The target was a GLPGLI family protein from Formosa algae.

Target sequence: MKKATDVTELSEKAKTPRYSSYIYSNDKSIQELISVQETAIDVKFISHPESLGQFQETTSISLKPHKLITYKDYTNDVYRLEASRKNRDLITEHTSIKDHNLTFNWTLHDETKIILGYTCKKATTEKILFGRKTHTTAWYTEEIPFNDGPGYFNGLPGLILELKNNESVLVKFEEIEVFNDKNTVLEAPKNKNNFISINEFQRSR

Starting binder sequence: MLKAKISVELDFDPKKPESLYLEFDEEANEYVLYINGDPLRFGKEGDDEEVEYEEAMLGDLLIPLIIEKKS

All structures and changes in binding described here were predicted by a computational model, not measured.

## Mutant 1: E23W/L58V

By the model's reckoning, E23W/L58V bound as well as the starting design, which remained the incumbent. W23 kept the glutamate's contacts with target M1 and K3 and added K2. In the binder's helix, L58 had rested against target F130, Y152 and F201, whereas the smaller valine met V169, exchanging one hydrophobic surface for another.

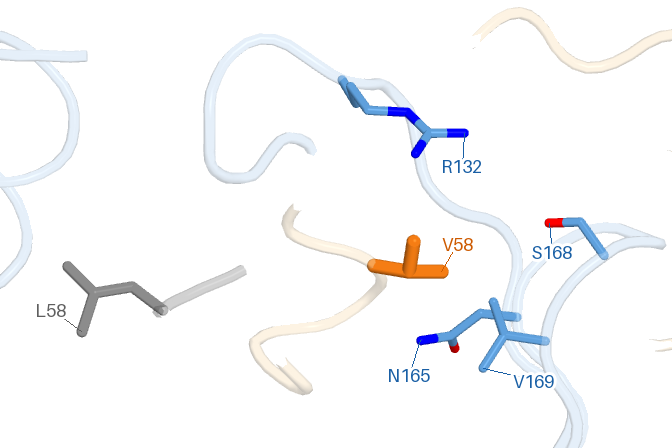
L58V near target R132, N165, S168 and V169, with the old binder overlaid on the new pose, the old side chain gray, the new one orange and target residues blue. Here and below, any dashes link polar atoms that lie close in one sampled model; some don't hold up in repeat predictions, and the text doesn't count them.

## Mutant 2: I35Y/L62A

With I35Y/L62A, predicted binding suffered, and the mutant was discarded. Y35 lay against target S168, as the isoleucine had. L62 had only grazed target L33, and alanine grazed R18 and H66 instead. Elsewhere, binder L10 and N36 lost hydrogen bonds to target K15 and E167, respectively, so the cost may have been indirect.

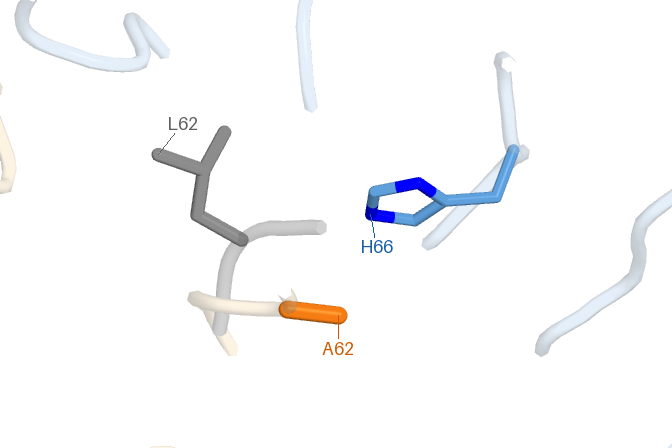
L62A near target H66, with the old binder overlaid.

## Mutant 3: E49D/K70A

After E49D/K70A, the binder likely bound as before, and the incumbent stood. Position 49 went from no steady contact to brushing target R88. A70 lost the lysine's backbone hydrogen bond with target S60, but also removed a positive charge near target K64. The two effects may have offset each other.

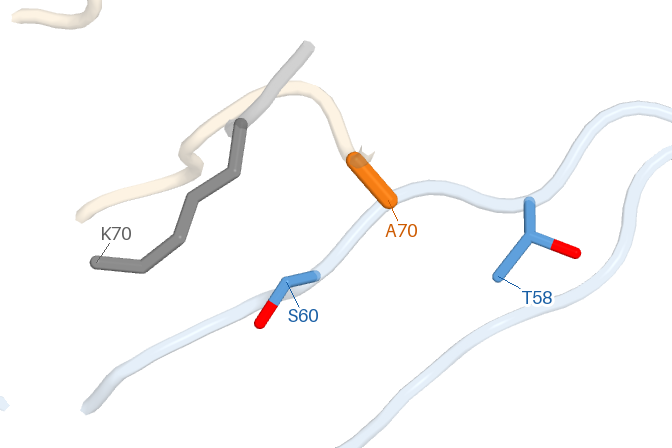
K70A near target T58 and S60, with the old binder overlaid.

## Mutant 4: K3I/L62E

The model judged K3I/L62E a weaker binder than the incumbent, and it was dropped. I3 preserved the lysine's packing against target F179 and its backbone hydrogen bond with E177. Position 62 moved from the edge of target L33 to that of H66 and L68, while binder F12 and L20 lost contact with target S11. Replacing a hydrophobic leucine with a charge was a plausible cause, though neither mutation was tested alone.

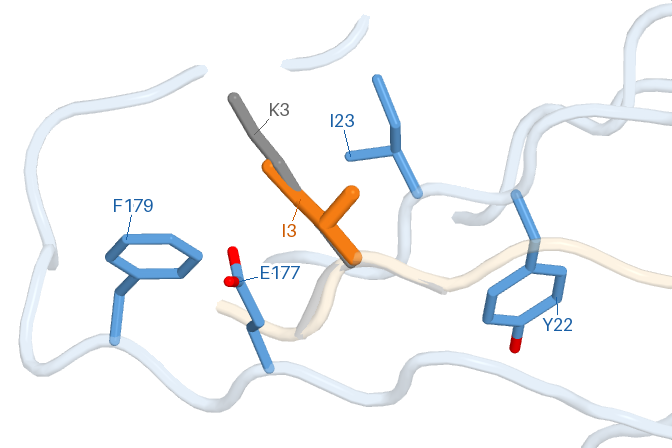
K3I beside target Y22, I23, E177 and F179.

## Mutant 5: N36S/E54Q

Computed binding was essentially unaffected by N36S/E54Q, so the incumbent stayed. S36 lost the asparagine's hydrogen bond to the backbone of target E167, although binder D38 gained one to target S168. Neutral Q54 gave up salt bridges with target R85 and R205, suggesting that these charge pairs were dispensable.

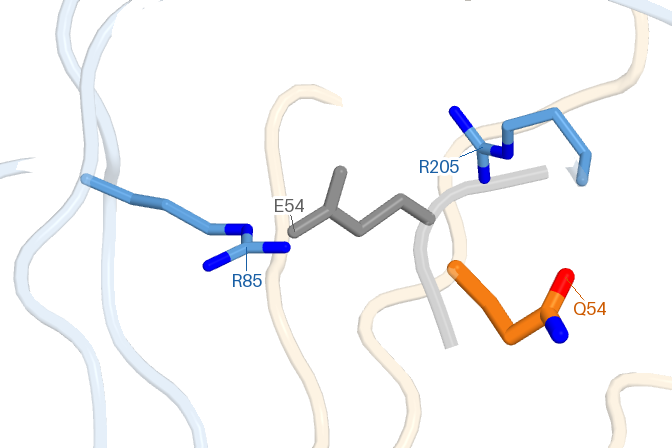
E54Q beside target R85 and R205.

## Mutant 6: E54D/I67L

Following E54D/I67L, the binder was expected to hold about as tightly, and neither mutation was kept. The shorter D54 retained the salt bridge with target R205 but not R85, while binder D48 gained one with target R88. L67 packed against target I61, just as the similarly hydrophobic isoleucine had.

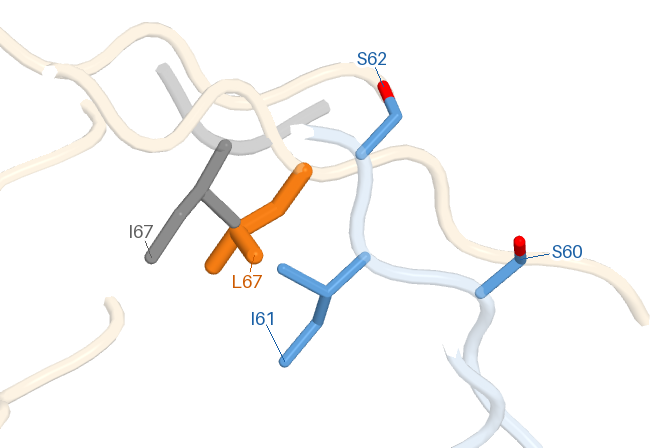
I67L beside target S60, I61 and S62, with the old binder overlaid.

## Mutant 7: M1N/K69R

In the model, M1N/K69R matched the incumbent without displacing it. N1 lost the methionine's packing against target I23 and T184 but kept the backbone pairing with F179. Its new hydrogen bonds to target S25 and the backbone of D181 perhaps compensated. K69 had leaned on target T59, which arginine only skimmed.

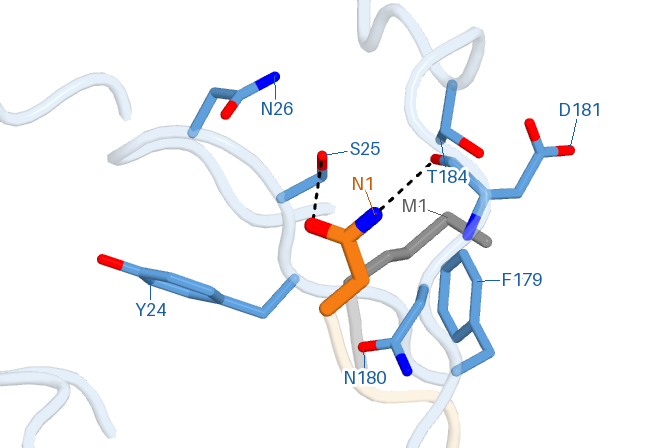
M1N among target S25, F179, D181 and T184.

## Mutant 8: E9A/I66E

For E9A/I66E, modelled binding was about unchanged, and the incumbent remained. A9 stopped packing against target L170 but kept its backbone hydrogen bond there. I66 had contacted target K64 and H66; glutamate left H66, formed a salt bridge with K64 and paired with the backbone of S62. These gains may have balanced the loss of hydrogen bonds from binder L10 and F12 to target K15.

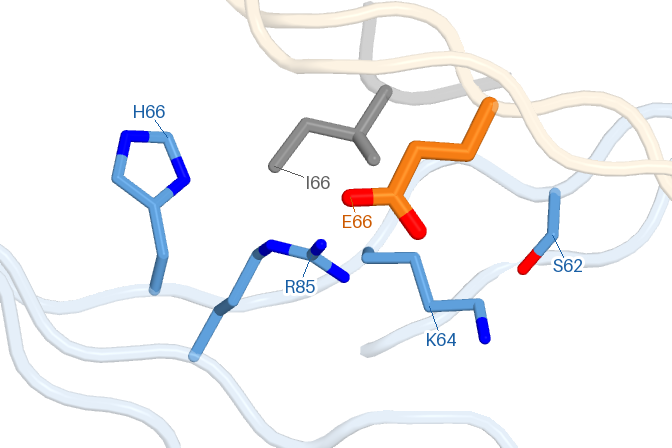
I66E near target S62, K64, H66 and R85.

## Mutant 9: I6S/F12Q

After I6S/F12Q, the binder was predicted to bind more loosely, and the pair was rejected. I6 had nestled among target Y22, Q31, P150 and F173. Small, polar serine kept the backbone hydrogen bond with target S20 but packed only against F173. Q12 left the phenylalanine's site on target S11, A14 and K15 for E9 and L10. Both mutations removed hydrophobic bulk, and either could have been responsible.

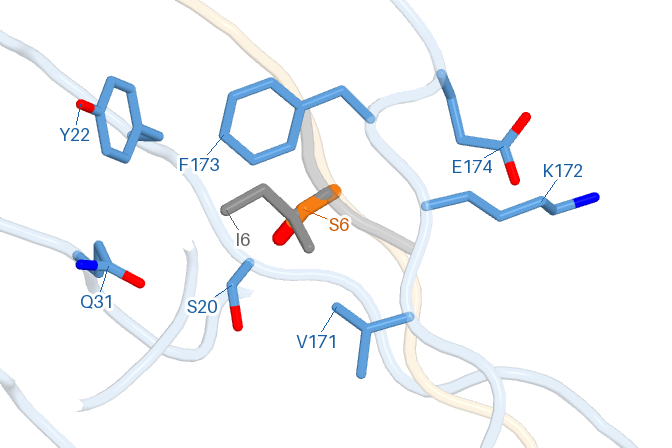
I6S among target S20, Y22, Q31 and F173.

## Mutant 10: E52G/E68L

The model rated E52G/E68L level with the incumbent, which was retained. G52 lost the salt bridge with target R85. L68 lost the one with target K64 but gained a backbone hydrogen bond with S60. Again, individual salt bridges appeared to be expendable.

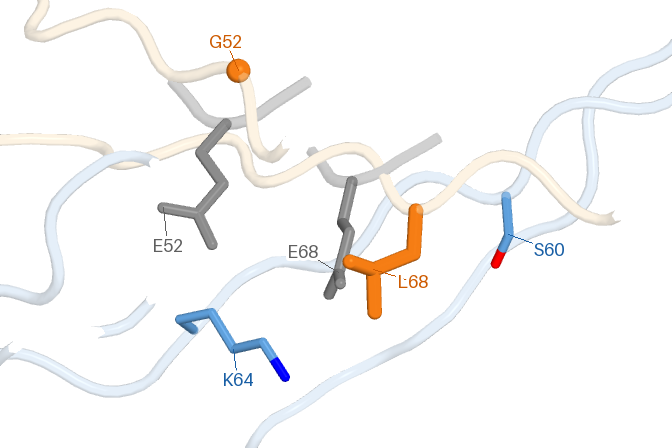
E68L and E52G, with target S60 and K64 and the old binder overlaid.

## Mutant 11: I6M/L61F

With I6M/L61F, predicted binding held steady, and the mutant was not adopted. M6 kept all of the isoleucine's partners and added target V171, consistent with a site suited to sizeable hydrophobic side chains. L61 had packed against target F153 and V171, whereas phenylalanine, despite its size, made only glancing contact with V169 and V171.

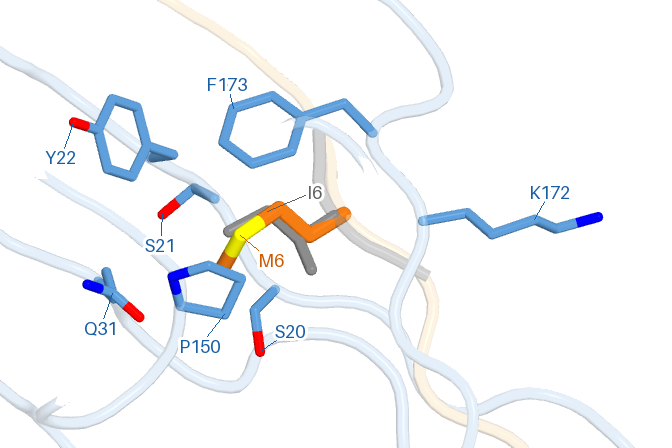
I6M among target S20, Y22, Q31, P150 and F173.

## Mutant 12: Y31L/E45A

After Y31L/E45A, the binder was expected to bind more tightly, and this mutant became the incumbent. Y31 had packed against target F45, while leucine lightly touched F45 and I61. Position 45 of the binder had no steady contact before or after. These contacts did not explain the gain, which may have arisen elsewhere: binder D38 now met target N166 and hydrogen-bonded to S168.

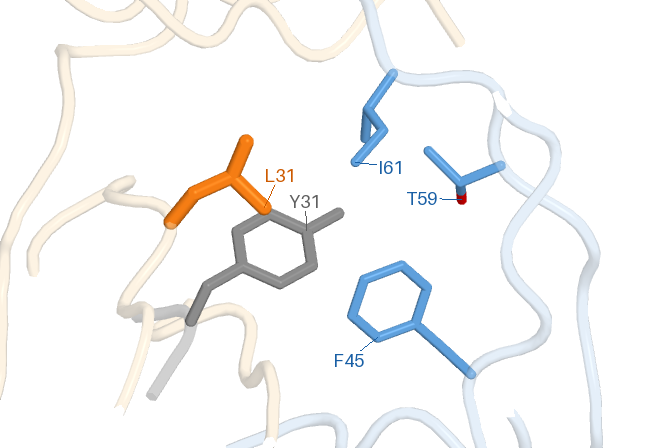
Y31L near target F45, T59 and I61.

## Mutant 13: L31Y/L62I

By the model's estimate, L31Y/L62I bound more weakly than the new incumbent, and it was set aside. The restored tyrosine again packed against target F45, but binder F24 lost that contact. In the incumbent, L62 had settled against target Y152, F153 and V171, whereas isoleucine scarcely reached V169. The different branching may have fitted that hydrophobic patch poorly, although the reversion at position 31 could equally have contributed.

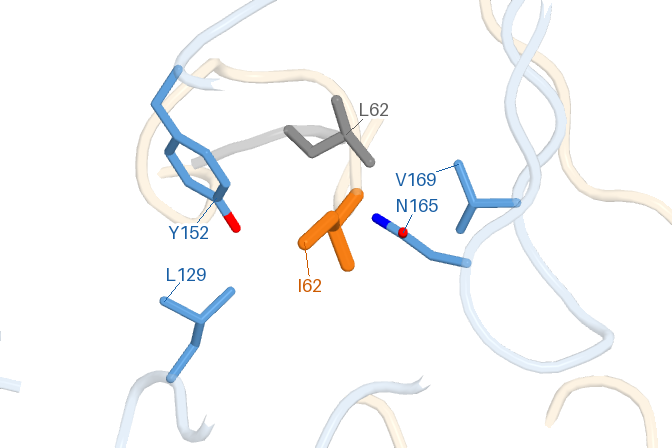
L62I near target L129, Y152, N165 and V169, with the old binder overlaid.

## Mutant 14: I66E/E68K

Computed binding declined with I66E/E68K, and the incumbent was kept. E66 formed a salt bridge with target K64 but lost the isoleucine's packing against H66 and R85. K68 replaced the glutamate's salt bridge with a positive charge beside target K64. Backbone pairing also shifted, from target K64 to S62 for position 66 and from S62 to S60 for position 68. Because I66E and E68L had each been tolerated, repulsion at K68 was a reasonable suspect, though those mutants had different backgrounds.

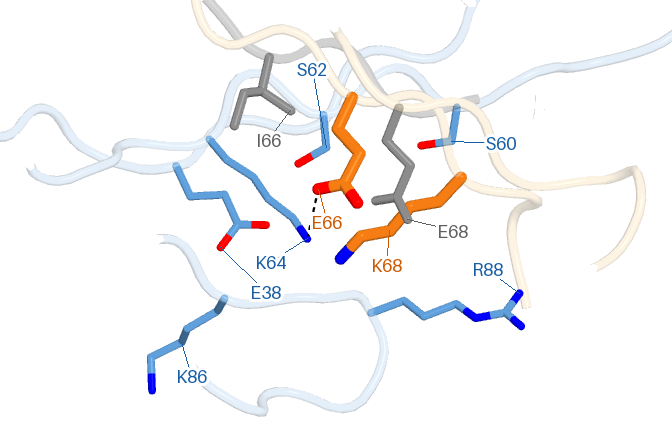
I66E and E68K near target S60, S62, K64 and R88, with the old binder overlaid.

## Mutant 15: Y53K/D60F

After Y53K/D60F, the binder was predicted to bind more tightly, and both mutations were carried forward. Y53 had made no steady contact, whereas lysine reached target S204. D60 had touched target F130 and hydrogen-bonded to Y152. Phenylalanine gave up that bond and packed among target Y79, L81, L129, F130, Y152, I198 and F201. Such surroundings suit an aromatic ring better than a carboxylate, which is costly to remove from water. This probably helped, although the two mutations were not separated.

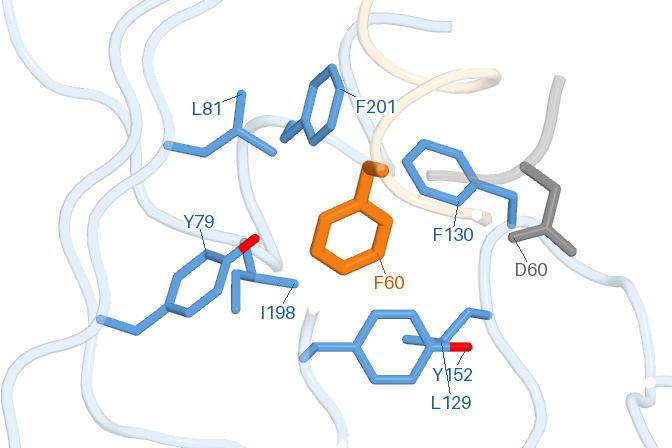
D60F among target Y79, L81, L129, F130, Y152, I198 and F201, with the old binder overlaid.

## The final design

The best design carried Y31L/E45A/Y53K/D60F, and its predicted binding was far better than that of the starting design.

Final binder sequence: MLKAKISVELDFDPKKPESLYLEFDEEANELVLYINGDPLRFGKAGDDEEVEKEEAMLGFLLIPLIIEKKS

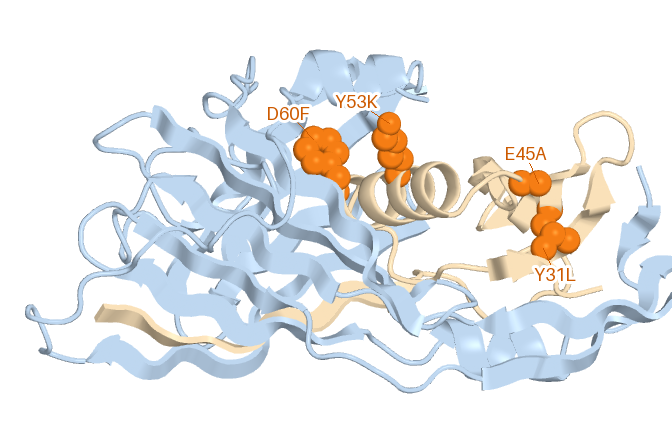
The final complex, with the target pale blue, the binder pale orange and the side chains that differ from the start as orange spheres.

## What the predictions favored

The confidently modelled interface rested on backbone pairing, chiefly along the binder's first strand and at positions 22, 24, 66, 68 and 70. On that framework, the predictions favored hydrophobic side chains: isoleucine or methionine at binder position 6 against target Y22 and F173, phenylalanine at 12 against the helix bearing target S11 and A14, and phenylalanine at 60 in the cluster around target F130 and Y152. Leucine was favored at 62, beside target F153, and at 31, beside target I61. Binder A45 and K53 accompanied the gains, and since all mutations came in pairs, each preference remained an inference.

The changes to avoid, by the same predictions, were polar residues at binder positions 6 and 12 together, a positive charge at 68 facing target K64, and replacement of binder L62, where alanine, glutamate and even isoleucine all appeared in mutants computed to bind more weakly. The starting salt bridges from binder positions 52, 54 and 68 could be given up at little predicted cost.